Mutational analysis of a minibinder against a bacterial DUF2442 domain-containing protein

The binder covers a largely acidic surface of a bacterial DUF2442 domain-containing protein, formed by strands and adjoining loop and helical segments, with a few nonpolar side chains among the charges. All structures and outcomes here are computed, so they reflect predicted interface quality and not measured affinity.

Target sequence: MVTGTKQRIEKMKVKRYKIQHSIDEYTFPKEAYIHDVTFDEKYMHVELTDERVISIPLMWIPTLYNAPGENRRKFEISQDRRMIIWDPEKSGINDEINVVDYLGPTRADAETGSVVYTPYAAGKQVAEAKTKKKKN

Starting sequence of the 67-residue minibinder: MTPEEQEFEEALAQGEQLLREAEHAGPRRRESGLRKAGRNAKHLLRLAEDLPPEFRERAERFARLVQ

The two are predicted to dock like this:
């Protein structure tokens, strides 16, 4: 009897596959190098050369979040393909993103491991203490 | 103050903050902060080209600090 017997029984409408795959057929992450970067209204999508895609919320990166969409696209990829760089003379943005910073363990609080999610409710926001906007 | 002068002042303040933060950072973030400060210095020198001469002196002073 396989693990999760009650749930497996309830879901036995799913076809059973006889094919097994050896661990040698699996692909695992390689060293991270940037292939391409694209944007939509909420995310920066970083495609790696091993075909992974990392989608990073723009709101995590204030310089990008507060910039016009056209200016975000004026980036350069570093020669070693590990960083995305914005030159303020070309883009109005002065920042850089090292892709490995978004692949590792979280930085919220390693000792407690907690990040408090506070849903938007009745206009009361815990984050109001931060100044919203700089003129940049 | 003109809008262009205000842009210079804001950029200089950001550059000075980058240097302060780099002083307290571990090696990797310090290196990144110094790269950003270098780009900021280049940008300040460009902005100063269209401003009274005192701005060029201030941009050059900042650029020396980044070195």

The binder meets the target through its second helix. Binder Arg28 forms a salt bridge with target Asp101, Lys36 with target Asp95, and Arg46 with target Glu89, against which binder His43 also rests. Binder Ser32, Arg35 and Arg39 converge on Glu96 in a target strand. Each design is made from and compared with the working design, the best so far, which is initially the starting sequence.

Design 1 combines p.Glu10Ala, p.Leu18Glu and p.Asn40Gln, and ranks better. In the binder's first helix, position 10 has no stable target contact either way, and position 18 loses a faint contact with target Asn94. In the second, Gln40 grazes target Pro88 as well as Asn94. These small differences do not explain the gain. All three mutations are carried forward.

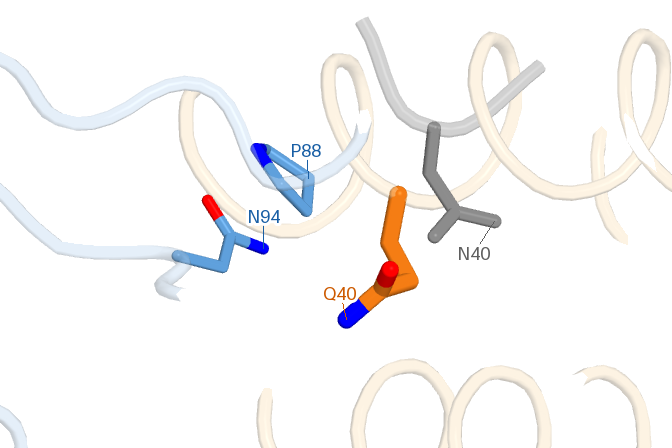
The p.Asn40Gln site near target Pro88 and Asn94, with the old side chain gray, the new one orange and target residues blue. Each close-up shows one of several predicted models, with close polar atoms joined by dashes; the text counts only contacts that most of the models share.

Design 2, with p.Ser32Arg and p.Arg39Met, is predicted to be severely damaging, and no reliable binding pose emerges. Binder Ser32 normally hydrogen-bonds to target Glu96. Binder Arg39 pairs with that carboxylate, lies against target Ile85 and Pro88, and hydrogen-bonds to target Asn94 and the Asp95 backbone. Either mutation could disrupt this network.

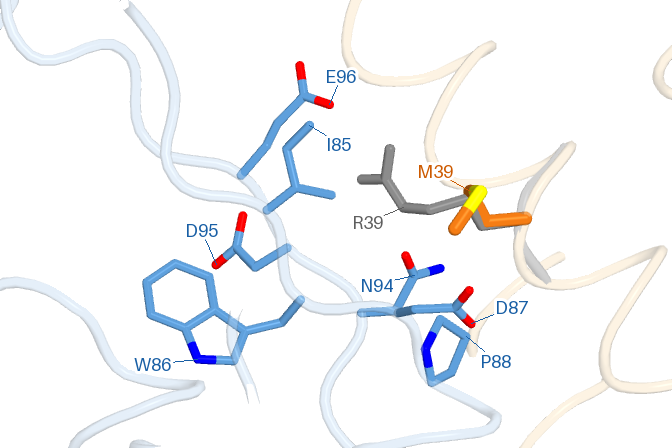
The p.Arg39Met variant overlaid on the earlier pose, near target Ile85, Pro88, Asn94 and Glu96.

Design 3 carries p.Arg28Lys and p.Arg39Lys and ranks far worse. The original arginines pair with target Asp101 and Glu96, respectively, whereas the variant cannot be placed with confidence. Since lysine keeps the charge, arginine's reach or broad hydrogen-bonding group probably matters at one or both sites.

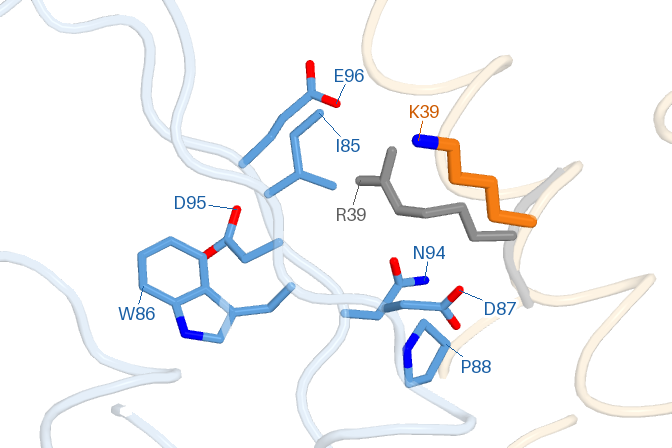
The p.Arg39Lys variant overlaid on the earlier pose, near target Asn94, Asp95 and Glu96.

In design 4, p.Glu18Ala, p.Arg35Lys and p.Gln40Glu together rank far worse, leaving the pose uncertain. Binder Glu18 has no stable contact to lose. Shortening binder residue 35 may weaken its salt bridge to target Glu96, while an acid at binder position 40, beside target Pro88 and Asn94, may be repelled by the surrounding negative surface.

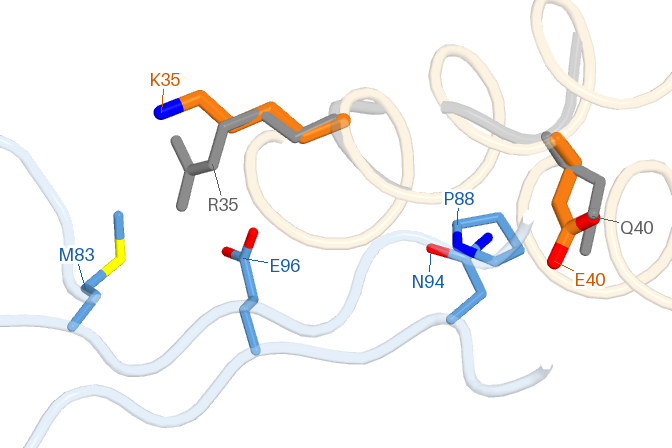
Mutations p.Arg35Lys and p.Gln40Glu overlaid on the earlier pose, with target Met83, Pro88, Asn94 and Glu96.

Pairing p.Arg35Lys with p.Arg46Gln in design 5 is predicted to be highly damaging. The replaced arginines form salt bridges with target Glu96 and Glu89, and neutral glutamine cannot maintain the latter. Without a dependable pose, the new contacts are unknown.

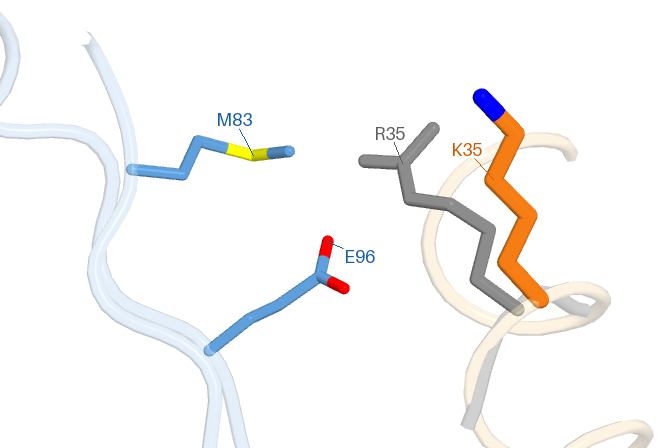
The p.Arg35Lys variant overlaid on the earlier pose, beside target Met83 and Glu96.

Design 6 introduces p.Glu7Lys and p.His43Phe and is predicted to be advantageous. Binder Phe43 rests on target Pro88 and Glu89 as histidine does, but its less polar ring may suit the proline better. Lys7, in the binder's first helix, makes no lasting contact, although its charge could complement the acidic site. Binder Gln40 also gains a hydrogen bond to target Asn94. Neither mutation can be credited alone, and both join the working design.

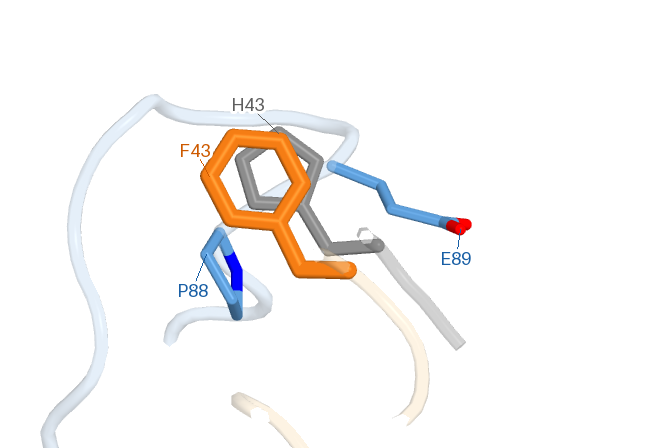
Mutation p.His43Phe beside target Pro88 and Glu89.

With p.Arg35Lys and p.Phe43Arg, design 7 ranks far worse. It alters both a salt-bridge partner of target Glu96 and the ring covering target Pro88, and yields no trustworthy pose. Lysine at binder position 35 has now fared badly in several combinations, though never in isolation.

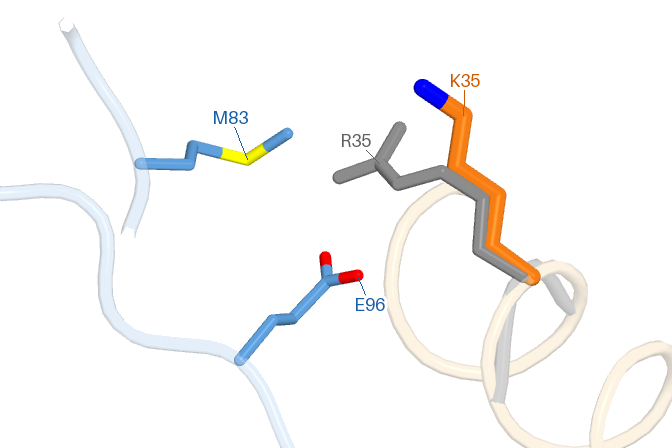
Target Met83 and Glu96 with p.Arg35Lys superimposed on the earlier pose.

Design 8 contains only p.Arg29Phe, which is predicted to be tolerated, with essentially no change in rank. Binder Arg29 has no persistent partner, and phenylalanine merely brushes target Glu111. Binder Arg28 also comes near the like charge of target Arg107. The mutation is not retained.

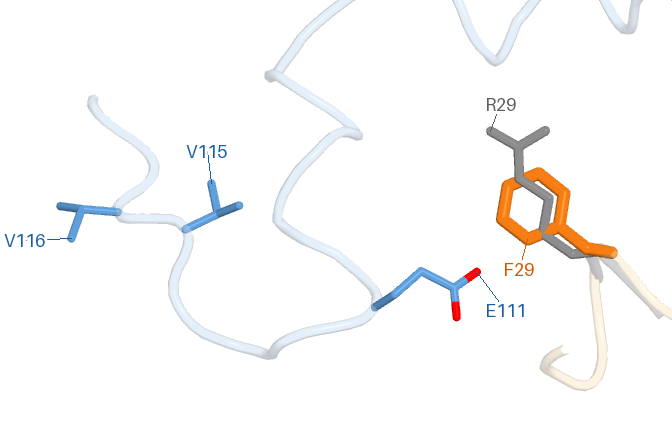
Mutation p.Arg29Phe with target Glu111, Val115 and Val116.

Design 9, carrying p.Arg28His and p.Phe43Arg, ranks worse. The shorter, mostly neutral His28 loses the salt bridge to target Asp101, and binder Arg43 contacts target Pro88 but no longer Glu89. Target Asn94 gains a hydrogen bond from binder Glu18 while losing that from binder Gln40. Either mutation could account for the decline.

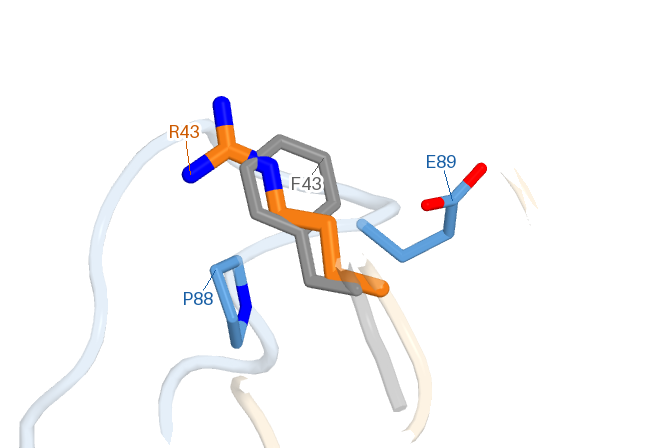
Mutation p.Phe43Arg beside target Pro88 and Glu89.

In design 10, p.Pro27Asn and p.Lys42His leave the rank about the same. Binder position 27 has no stable target contact with either residue, and position 42 gives up only a glancing contact with target Glu89. Both appear peripheral, and the working design is unchanged.

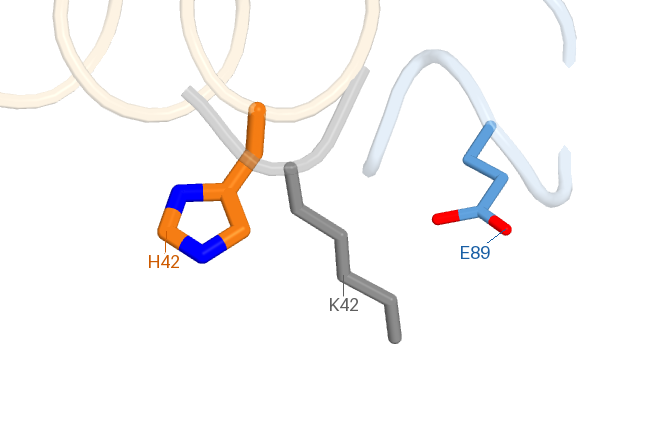
Mutation p.Lys42His near target Glu89.

Design 11 combines p.Lys42Asp with p.Phe43Arg and is predicted to be strongly damaging. Binder Arg43 still lies against target Pro88 and Glu89, but binder Gln40 loses its hydrogen bond to target Asn94. Although Asp42 makes no lasting contact, reversing a binder charge near target Glu89 may add repulsion to the cost of losing the aromatic ring.

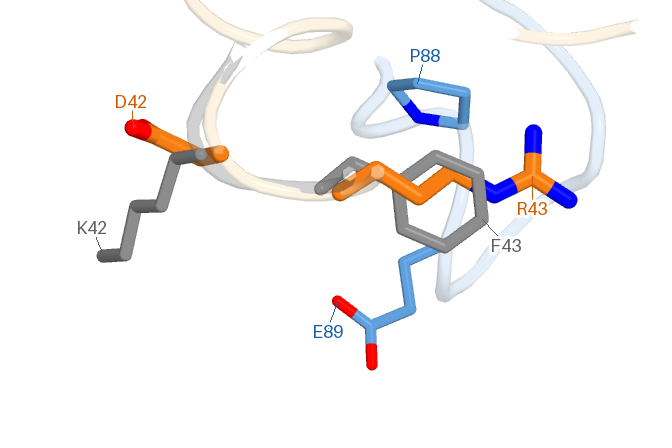
Mutations p.Phe43Arg and p.Lys42Asp near target Pro88 and Glu89, with the old binder overlaid on the new pose.

Design 12 contains only p.Glu18Phe and ranks better. From the binder's first helix, the new ring packs against target Asn94, which glutamate does not steadily contact and the starting leucine only grazes. The added packing plausibly explains the gain, perhaps helped by removal of a negative charge. Phe18 enters the working design.

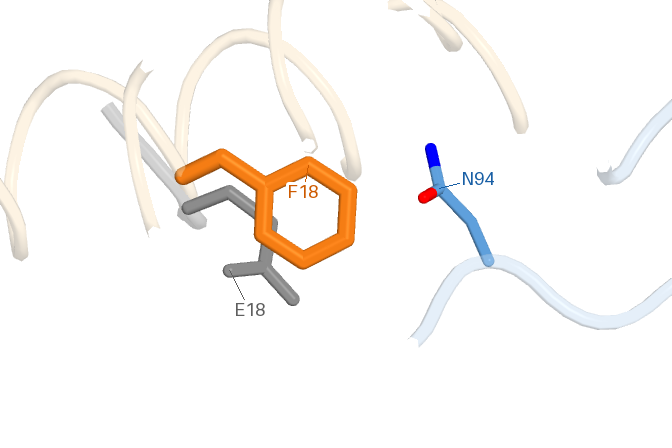
Mutation p.Glu18Phe beside target Asn94.

In design 13, p.Phe43Lys is predicted to be damaging. Lysine keeps the contact with target Pro88, but neither it nor binder Arg46 now packs against target Glu89. Despite the neighbouring acid, this position seems better served by a flat nonpolar ring than by a flexible cation, in keeping with the Arg43 designs.

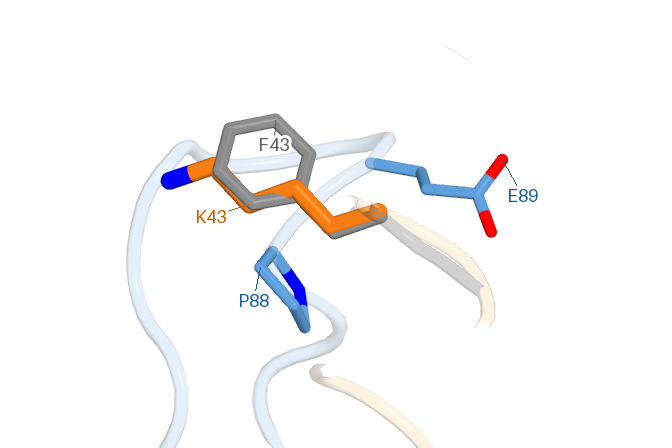
Mutation p.Phe43Lys near target Pro88 and Glu89, with the old binder overlaid on the new pose.

Design 14 brings together p.Ser32Gln, p.Lys36Arg and p.Arg46Gln, and ranks far worse. Binder Arg36 preserves the salt bridge to target Asp95 and the backbone hydrogen bond with target Asn94, but loses packing against Asp95. Binder Gln32 touches target Glu96 without serine's hydrogen bond, and binder Gln46 touches target Glu89 without a salt bridge. Proximity apparently cannot replace these polar interactions, although the individual costs are unresolved.

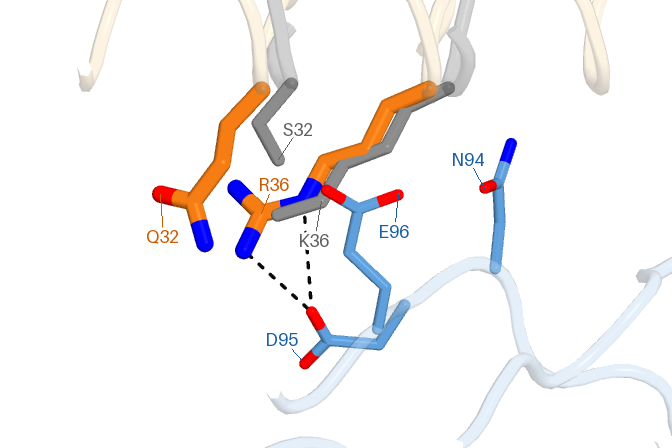
Mutations p.Lys36Arg and p.Ser32Gln with target Asn94, Asp95 and Glu96.

On its own, p.Arg39Gln in design 15 is predicted to be severely damaging. Glutamine retains the contacts with target Pro88 and Asn94 and adds a hydrogen bond to the target Trp86 backbone, while binder Lys36 gains packing against Asn94. These evidently do not compensate for losing arginine's interactions with target Ile85, the Asp95 backbone and the Glu96 carboxylate.

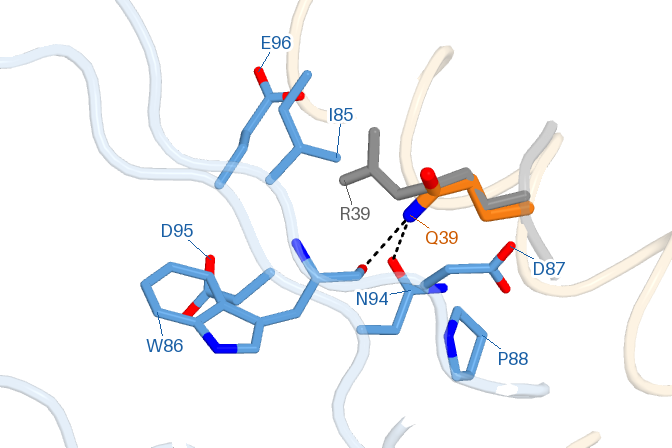
Mutation p.Arg39Gln among target Ile85, Trp86, Pro88, Asn94 and Glu96.

Design 16, with p.Gln40Ser and p.Arg46Lys, is predicted to be tolerated and ranks about level. Binder Ser40 maintains the hydrogen bond to target Asn94. Binder Lys46 stays against target Glu89 without the salt bridge, suggesting that a nearby positive charge may suffice there. Neither mutation is carried forward.

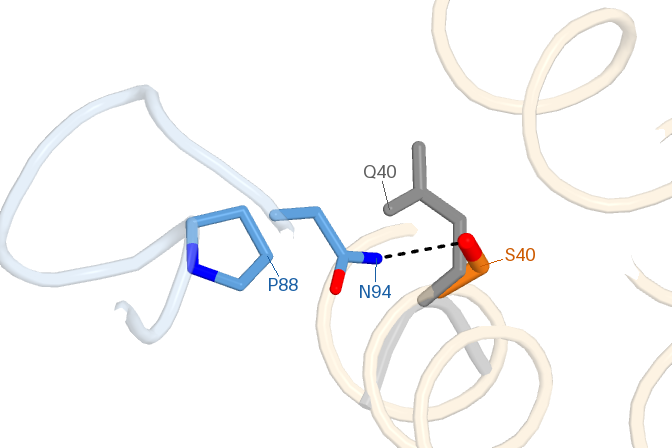
Mutation p.Gln40Ser near target Pro88 and Asn94.

Design 17 carries p.Arg35Met alone and ranks far worse. In the working design, binder Arg35 lies against target Met83 and Glu96 and forms a salt bridge with the latter. Methionine keeps only a marginal contact with Glu96, so a long uncharged chain appears to be a poor substitute.

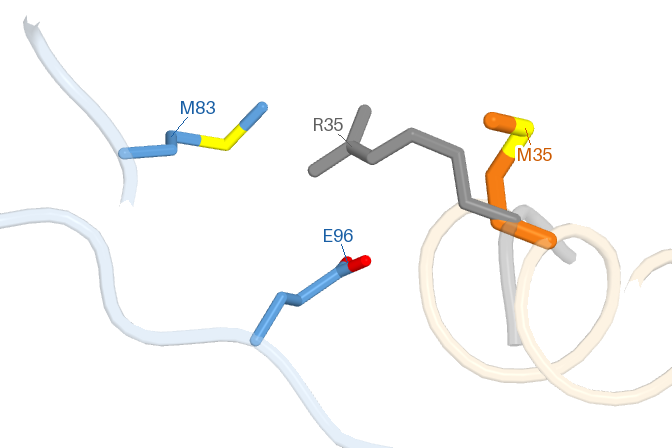
Mutation p.Arg35Met beside target Met83 and Glu96.

In design 18, p.Arg39Met by itself is predicted to be highly damaging. Methionine settles against target Asp87 and Pro88, but loses the packing with target Ile85, the hydrogen bonds to Asn94 and Asp95, and the salt bridge to Glu96. This mutation thus causes a large decline even without the position 32 change that accompanies it in design 2.

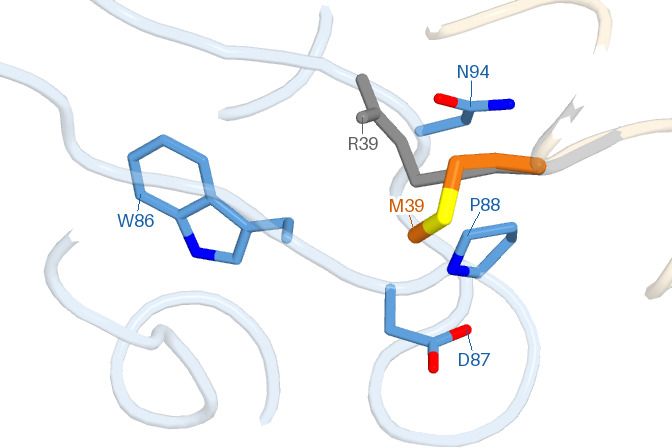
Mutation p.Arg39Met near target Trp86, Asp87, Pro88 and Asn94, with the old binder overlaid on the new pose.

Design 12 is the best overall. It carries p.Glu7Lys, p.Glu10Ala, p.Leu18Phe, p.Asn40Gln and p.His43Phe relative to the start, ranks far better than that sequence, and has a confidently predicted interface.

Final sequence: MTPEEQKFEAALAQGEQFLREAEHAGPRRRESGLRKAGRQAKFLLRLAEDLPPEFRERAERFARLVQ

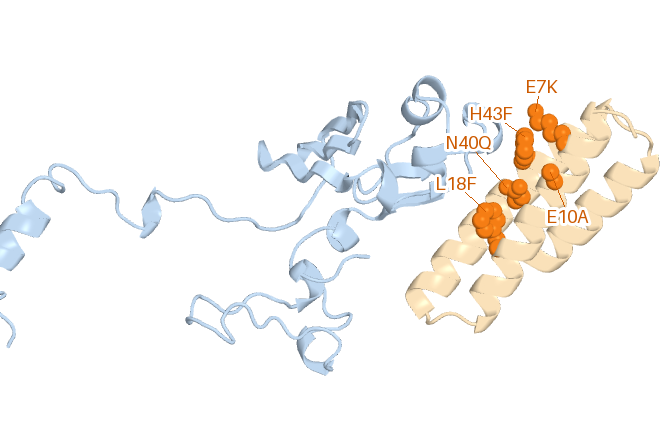
The final complex, with the target pale blue, the binder pale orange and side chains that differ from the start as orange spheres.

Against this target, the predictions favor a positively charged helix anchored by arginines at binder positions 35 and 39, both paired with target Glu96. Single mutations support each, and lysine, tested only in combinations, appears not to replace either. Around this core, they favor keeping binder Arg28 for target Asp101, a small hydrogen-bonding Ser32 for target Glu96, Lys36 for target Asp95, and arginine or lysine at position 46 for target Glu89, although this evidence comes from combined mutations.

The favored interface also has aromatic flanks, with binder Phe18 on target Asn94 and binder Phe43 on target Pro88 and Glu89. A neutral polar residue at binder position 40, glutamine or serine, supplies a hydrogen bond to target Asn94, while binder positions 27 and 29 appear permissive. The predictions argue against neutralizing the central arginines, replacing Phe43 with a cation and, less certainly, placing acids at binder positions 40 or 42.